Researcher: The target is a cupin domain-containing protein from Pseudomonadota, possibly just one domain of it: MKVAFNAGGRVGIWECQPGGWPVVDRPDTEIAYILSGVADITDSDGIVRTISGGDMLILPPGWSGRWDVKETVRKFYAIY

The starting nanobody, numbered sequentially along its chain, is: QVQLVESGGSLVQPGGSLRLSCAASGRIYDIFLMGWFRQAPGKEREFVAAISLIKGNVNYADSAKGRFTLSRDNTKNTVYLQMNSLKPDDTAVYYCAAVPRGKRGPRRRSPAYWGQGTQVTVSS

The predicted pose of the binder on its target:
Amino acid sequence: MKVAFNAGGRVGIWECQPGGWPVVDRPDTEIAYILSGVADITDSDGIVRTISGGDMLILPPGWSGRWDVKETVRKFYAIY
Amino acid sequence: QVQLVESGGSLVQPGGSLRLSCAASGRIYDIFLMGWFRQAPGKEREFVAAISLIKGNVNYADSAKGRFTLSRDNTKNTVYLQMNSLKPDDTAVYYCAAVPRGKRGPRRRSPAYWGQGTQVTVSS
């Protein structure tokens, strides 16, 4: 996994090459606009949603699941 | 609809300064991110700087840190990019981007809005 450098961490560009990882109990809200790429987002109940360029993704506090990046993702995001 | 109007691009000498403006108008109620990208001839559009309109956090690309400052006005619908110590490598068309907040949920389609760009040329 390759994450774009985002000193401060609350806003920026994120880029990640194909790969997968779990997310456990997010502490905050993330709102992201997907600039390009393809990923599957799997909720803790097993439901998979595919996201790609043009999609918005909102991950609330407490969310658990996983990311599986299929094509390098770039996203423009804010965390709060 | 949101419209973005960039201004401030010009020809300047190396070491000079420019201030770019991006004014958003229209249905701007839901905009949560604004930022600047740039595209030099023959290169992909690259991130320069962004601000969260929710909390006011600002971030910069490594190439901009220490030389560029992003700020916003009191209405949060206009952002400025102060560019100091300009180098020939900063020559590009600079684009403003704005992203509206979506409905709650794990996914929805939303447009990102882009301005038409403003040319910055740094040349002796």

Modeller: All structures and binding effects here are computed, not measured.

Researcher: The binder's Gly35, in CDR1, only grazes the target's Phe76. Say whether Gly35Asp raises predicted binding.

Modeller: It doesn't; it lowers it sharply, and no reliable complex emerges. Aspartate probably forces both bulk and a poorly solvated charge against an aromatic surface, where glycine needs almost no room.

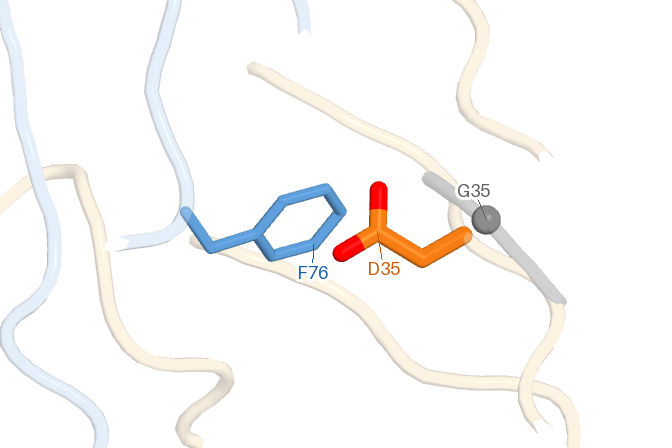
Gly35Asp near the target's Phe76, with the old side chain gray, the new one orange and target residues blue. Here and below, any dashes link polar atoms that lie close in one sampled model; only those that persist from model to model count as bonds in the text.

Researcher: The binder's Pro111, in CDR3, lightly brushes the target's Tyr33. Is the Pro111Gly mutant a tighter or a looser binder than the starting design?

Modeller: Much looser, as predicted, with no dependable placement on the target. So faint a contact hardly explains that. Proline restricts the backbone while glycine frees it, so this particular design may rely on a stiff loop.

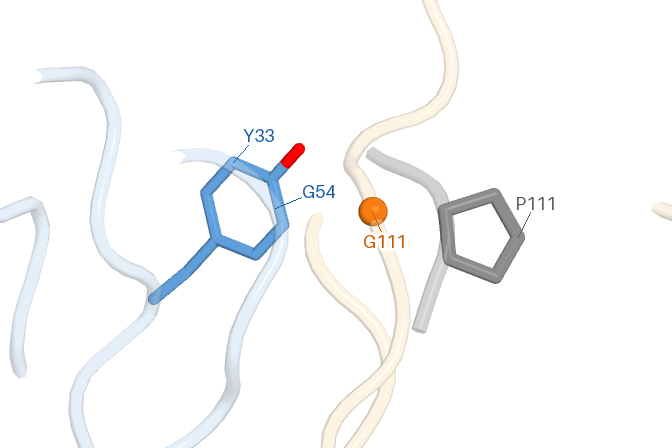
Pro111Gly beside the target's Tyr33 and Gly54.

Researcher: In CDR1, Phe32 rests against the target's Ile31, Met56 and Ala78. Is Phe32Val likely to hurt the interaction?

Modeller: No, it is predicted to help, and this becomes the best design so far. Val32 keeps only the Ile31 contact, but the binder's Pro100 now reaches Met56, and its framework Phe47 meets the target's Gly12. The smaller hydrophobic side chain may let neighbouring parts of the binder settle closer.

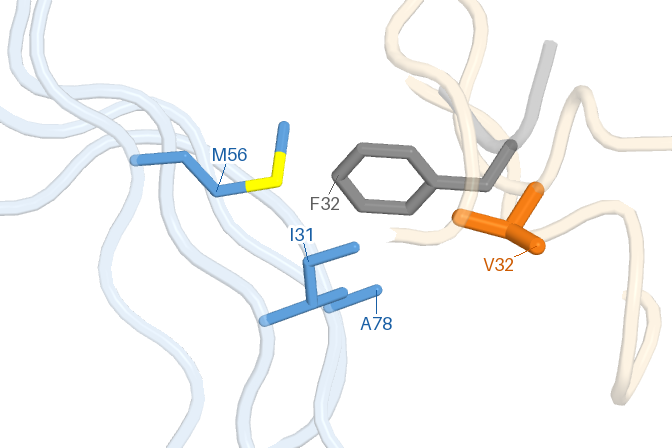
Phe32Val with the target's Ile31, Met56 and Ala78.

Researcher: Next door, the binder's Leu33 lies against the target's Phe76, Tyr77 and Ala78. Would adding Leu33Val make binding weaker or stronger?

Modeller: Far weaker, most likely; the prediction finds no convincing binding mode. Valine is still hydrophobic, but it is shorter and branches next to the backbone, so it probably cannot reach along this target strand as leucine does.

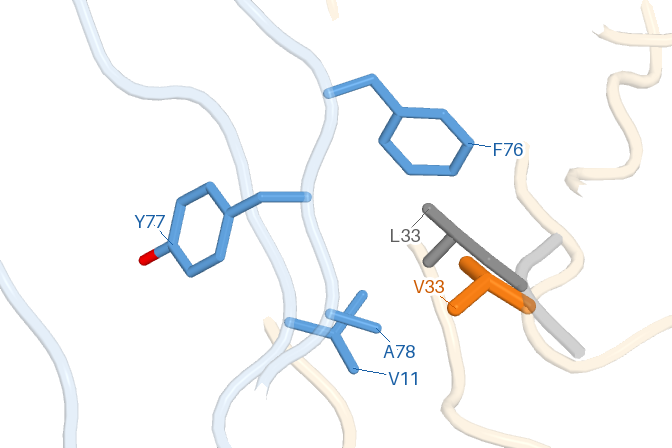
Leu33Val with the target's Val11, Phe76, Tyr77 and Ala78.

Researcher: Val99, in CDR3, sits against the target's Tyr33 and Phe76. Explain what Val99Ile does to binding.

Modeller: It leaves predicted binding about unchanged, so valine stays. Ile99 keeps both aromatic partners and adds the target's Ile31. Elsewhere the binder's Pro106 gains the target's Arg49, while Pro100 loses Met56. The site seems to accept one extra carbon, with gains and losses roughly cancelling.

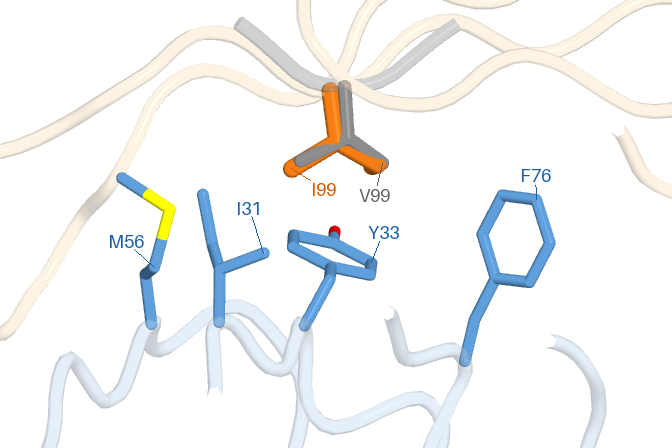
Val99Ile among the target's Ile31, Tyr33, Met56 and Phe76.

Researcher: Arg101, also in CDR3, makes glancing contact with the target's Ile31 and Tyr80. Does Arg101Trp raise binding?

Modeller: It doesn't; predicted binding falls steeply, and the binder's position becomes uncertain. Those neighbours might seem to suit an aromatic ring, but rigid tryptophan may not fit where arginine can bend and turn its charge toward water.

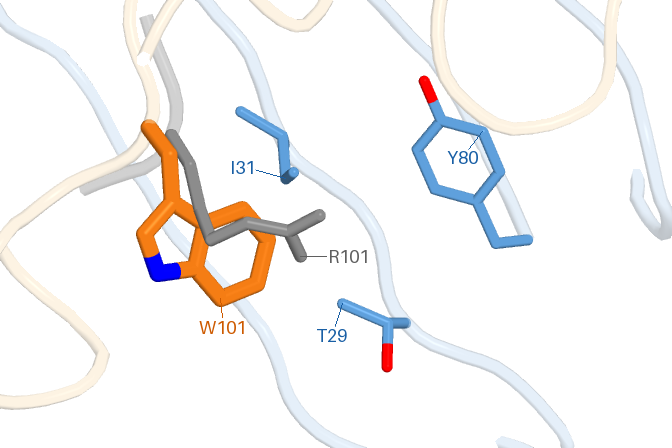
Arg101Trp near the target's Thr29, Ile31 and Tyr80.

Researcher: With Val32 in place, the binder's Pro111 has no consistent contact with the target. Is Pro111Gly on this background tighter or looser than the best design so far?

Modeller: Tighter, by prediction, so Gly111 is carried forward with Val32. It lightly touches the target's Tyr33, Gly54 and Met56. The same mutation was very damaging alongside Phe32, so its effect depends on position 32. Perhaps a flexible CDR3 can settle usefully only once that bulky ring is gone.

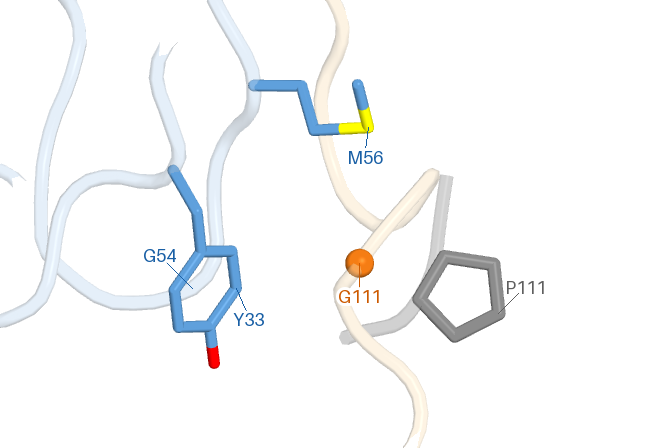
Pro111Gly with the target's Tyr33, Gly54 and Met56.

Researcher: The binder's Arg101 still skims the target's Ile31 and Tyr80, and Ala112 in CDR3 sits against the target's Tyr33. Is Arg101Trp + Ala112Phe likely to hurt?

Modeller: Yes, it likely hurts a great deal, leaving no trustworthy complex. Both mutations bring in large rings that could crowd the interface. Arg101Trp was already damaging alone, so this mutant says little about Phe112 itself.

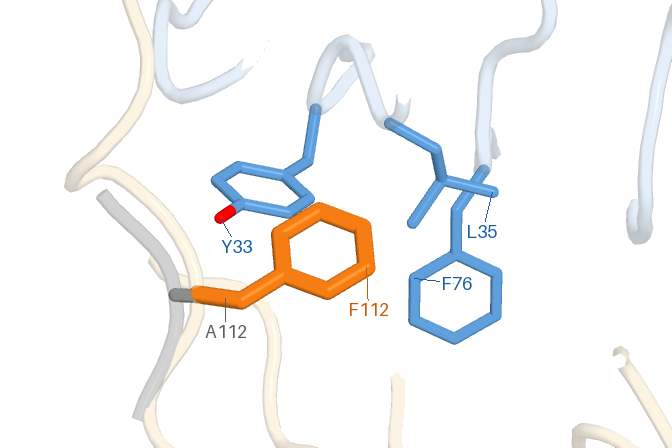
Ala112Phe near the target's Tyr33, Leu35 and Phe76.

Researcher: The binder's Leu33 still covers the target's Phe76, Tyr77 and Ala78, while Arg108 in CDR3 just reaches the target's Asp55. Would Leu33Val + Arg108Gln bind more weakly or more strongly?

Modeller: Much more weakly, most likely, and the binder finds no settled position. Glutamine removes a positive charge near an aspartate, which could cost something, but the shortened side chain at 33 may be enough to explain the loss.

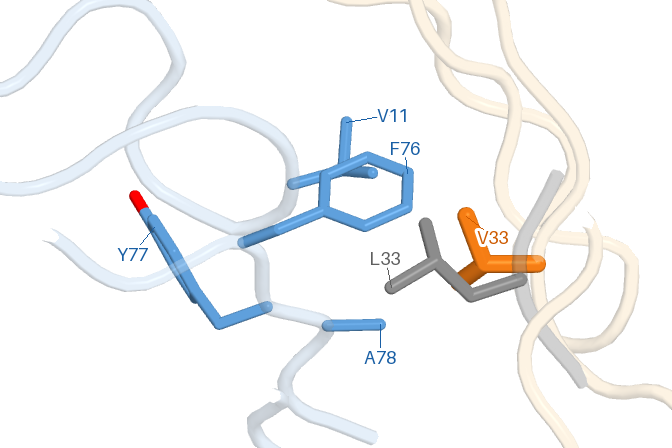
Leu33Val facing the target's Val11, Phe76, Tyr77 and Ala78.

Researcher: In CDR3, Arg107 grazes the target's Met56, and Gly111 brushes its Tyr33, Gly54 and Met56. What does Arg107Ile + Gly111Ile do to binding?

Modeller: It impairs predicted binding. Ile107 nestles against the target's Ile41, Arg49 and Leu57, and the binder's Pro106 gains a backbone hydrogen bond with the target's Ile58. However, Ile111 retains only a faint touch on Tyr33, and the binder's Phe47 loses Gly12. The loop may be rearranging at the expense of the overall fit, though neither mutation can be singled out.

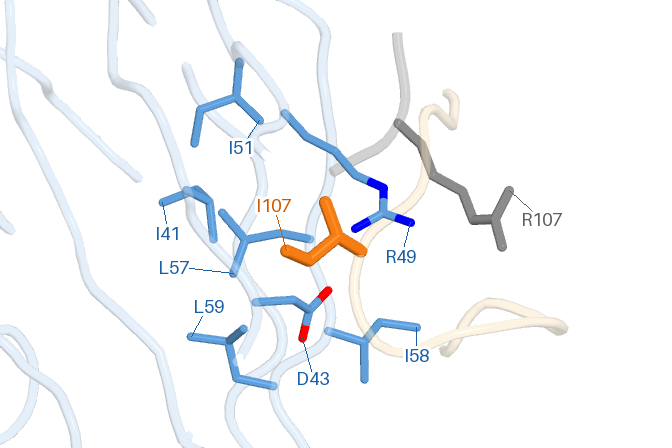
Arg107Ile with target residues including Ile41, Arg49, Leu57 and Ile58.

Researcher: Ser110, in CDR3, leans on the target's Met56, and Ala112 on the target's Tyr33. Say whether Ser110Ala + Ala112Phe raises binding.

Modeller: It doesn't; the predicted drop is large, with no credible docking. Removing a hydroxyl is a small change next to replacing a methyl with a benzyl group, so I suspect crowding at 112, but this pair cannot separate the two.

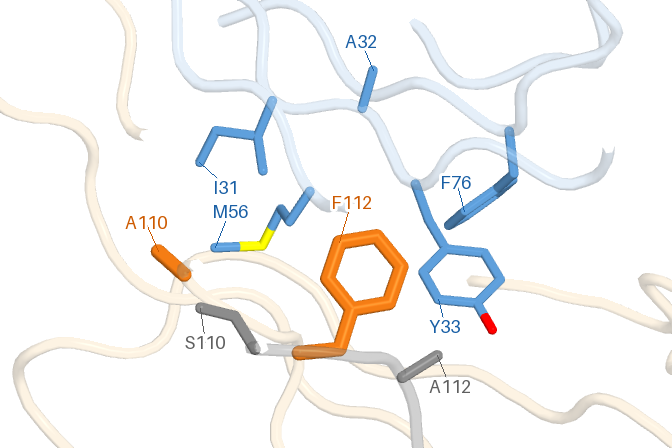
Ser110Ala + Ala112Phe with target residues including Tyr33, Met56 and Phe76.

Researcher: The backbone of Gly105, in CDR3, hydrogen-bonds to that of the target's Ile58, and the binder's Leu33 keeps its hold on Phe76 through Ala78. Is Leu33Val + Gly105Glu tighter or looser than the best design so far?

Modeller: Far looser in the prediction, which gives no well-defined complex. Glutamate could disturb a backbone shape that glycine adopts easily. With Leu33Val present, though, the cost of changing Gly105 remains unknown.

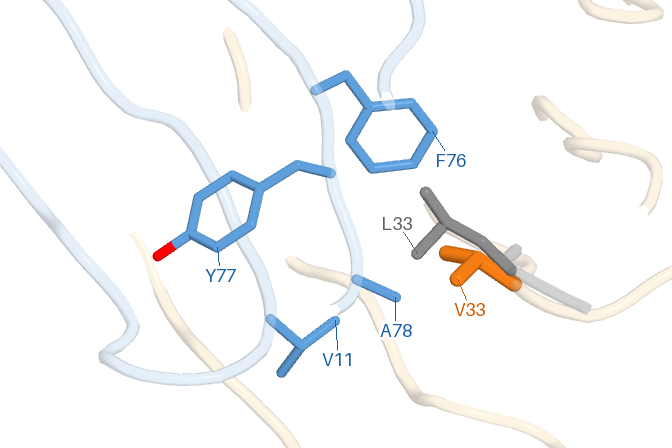
Leu33Val alongside the target's Val11, Phe76, Tyr77 and Ala78.

Researcher: Arg104, in CDR3, makes slight contact with the target's Ile58, and Ser110 still rests on its Met56. Is Arg104Asp + Ser110Ala likely to hurt the interaction?

Modeller: No, it should help, according to the prediction, and both join Val32 and Gly111 in the best design so far. Asp104 sits against the target's Pro60, Ala110 lightly touches Gly54, Asp55 and Met56, and the backbone of the binder's Arg109 gains a hydrogen bond to Asp55. Smaller side chains, or less repulsion within this arginine-rich loop, may help it lie along the target. Neither mutation can take the credit alone.

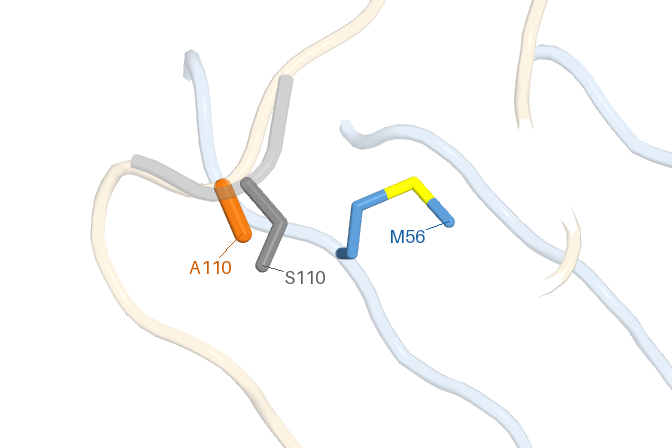
Ser110Ala beside the target's Met56.

Researcher: The binder's Ala112 remains against the target's Tyr33. Would Ala112Phe by itself bind more weakly or more strongly?

Modeller: Far more weakly, most likely, with no reliable arrangement of the two proteins. This isolates the mutation and supports the suspicion about the earlier pairs that contained it. Although two aromatic rings can stack well, the space beside Tyr33 appears to suit a methyl group.

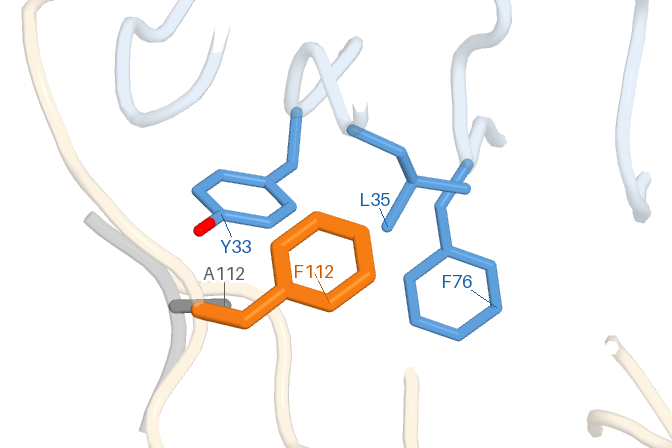
Ala112Phe by the target's Tyr33, Leu35 and Phe76.

Researcher: The binder's Arg101 now lies against the target's Ile31 and Ile58 and hydrogen-bonds to Tyr80, while Ala112 still meets Tyr33. Explain what Arg101Trp + Ala112Phe does here.

Modeller: It severely impairs predicted binding, and again no convincing complex forms. Each mutation has been damaging alone. Tryptophan now also displaces an arginine that seems well suited, with a long aliphatic stem for the isoleucines and a polar tip for hydrogen bonding.

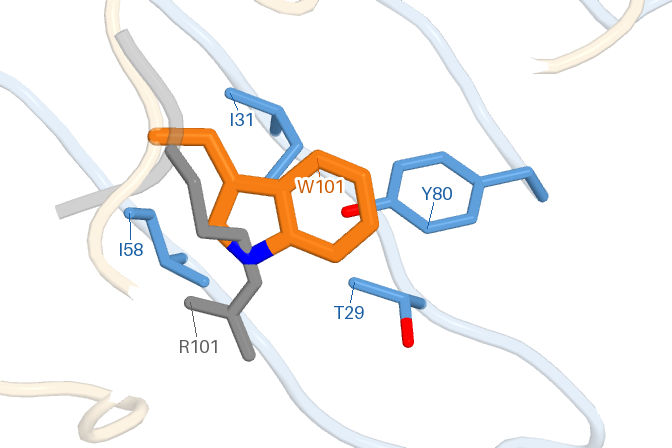
Arg101Trp with the target's Thr29, Ile31, Ile58 and Tyr80.

Researcher: The binder's Ala110 skims the target's Gly54, Asp55 and Met56, and Gly111 skims its Tyr33 and Met56. Does Ala110Ile + Gly111Gln raise binding?

Modeller: It doesn't; it lowers it greatly in the prediction. Ile110 does press on Met56, and the binder's Asn57 gains the target's Arg10, but Gln111 only brushes Tyr33. The binder's Leu33 loses Ala78, Asp104 loses Pro60, and Arg107 loses its backbone hydrogen bond with Met56. Together, the larger side chains probably lever the loop away from the target strand.

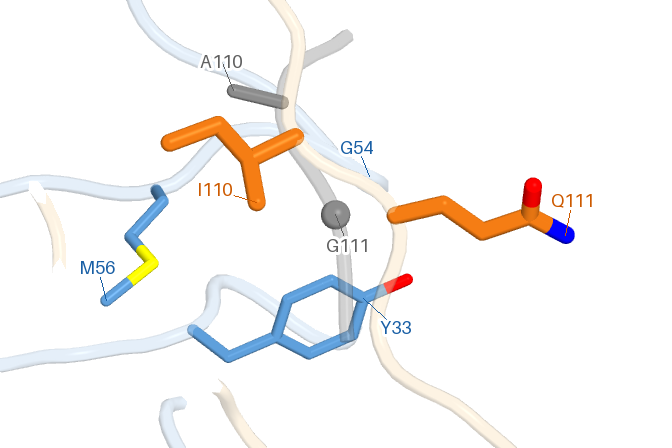
Ala110Ile + Gly111Gln with the target's Tyr33, Gly54 and Met56.

Researcher: In the best design so far, Leu33 still spans the target's Phe76, Tyr77 and Ala78. Is Leu33Val tighter or looser on this background?

Modeller: Much looser, as modelled, with no dependable binding mode. The changes in CDR3 do not compensate, which suggests that leucine's reach remains central to this hydrophobic contact.

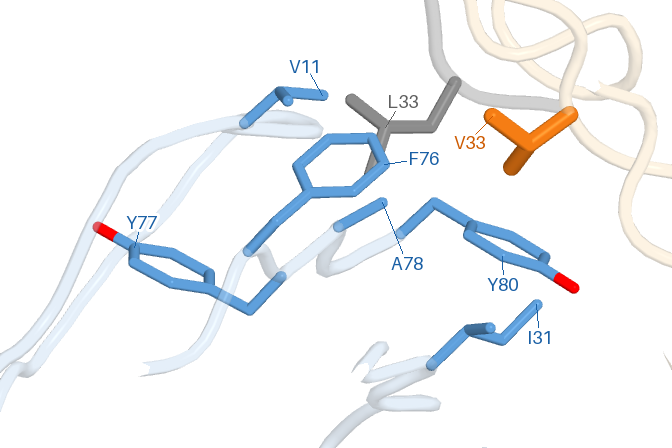
Leu33Val with target residues including Phe76, Tyr77 and Ala78.

Researcher: The binder's Val99 is tucked against the target's Tyr33, Met56 and Phe76. Is Val99Trp likely to hurt?

Modeller: Yes, it likely hurts badly, and the binder can no longer be placed with confidence. Isoleucine was tolerated here, so the site seems to have a little spare room, but too little for an indole ring.

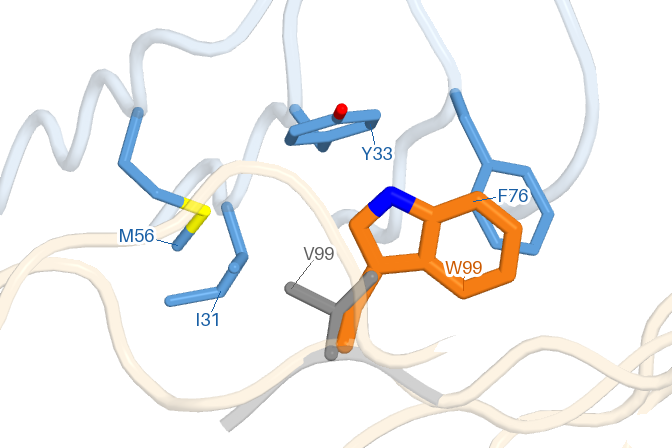
Val99Trp among the target's Ile31, Tyr33, Met56 and Phe76.

Researcher: Which design comes out best overall?

Modeller: The one carrying Phe32Val + Arg104Asp + Ser110Ala + Pro111Gly. It is predicted to bind far better than the start, though its modelled interface is only moderately certain. Its sequence is: QVQLVESGGSLVQPGGSLRLSCAASGRIYDIVLMGWFRQAPGKEREFVAAISLIKGNVNYADSAKGRFTLSRDNTKNTVYLQMNSLKPDDTAVYYCAAVPRGKDGPRRRAGAYWGQGTQVTVSS

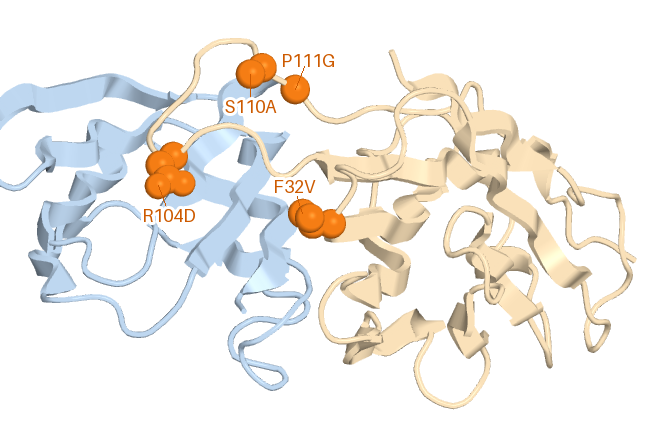
The final complex, with the target pale blue, the binder pale orange and side chains that differ from the start as orange spheres.

Researcher: What does this target want from a binder?

Modeller: The predictions favor closely fitted hydrophobic side chains on the target's strands, around Ile31, Tyr33, Met56 and Phe76. On the binder, that means valine at 32, leucine at 33, valine or isoleucine at 99, and alanine at 112. The framework's Phe37, Phe47 and Trp114 extend that surface, while CDR2 meets the target's Val11 and Tyr80, though those positions were not varied.

They also favor a CDR3 that lies along the target from Asp55 to Pro60, with backbone hydrogen bonds from Gly105, Arg107 and Arg109, and with Arg101 reaching Tyr80. Asp104 and Ala110 are favored as a pair, and Gly111 only once position 32 is valine.

They argue against aspartate at binder position 35, shortening Leu33, large aromatic rings at 99, 101 or 112, and enlarging 110 and 111 together. On this surface, a new local contact appears to be worth little if it unseats the rest of the binder.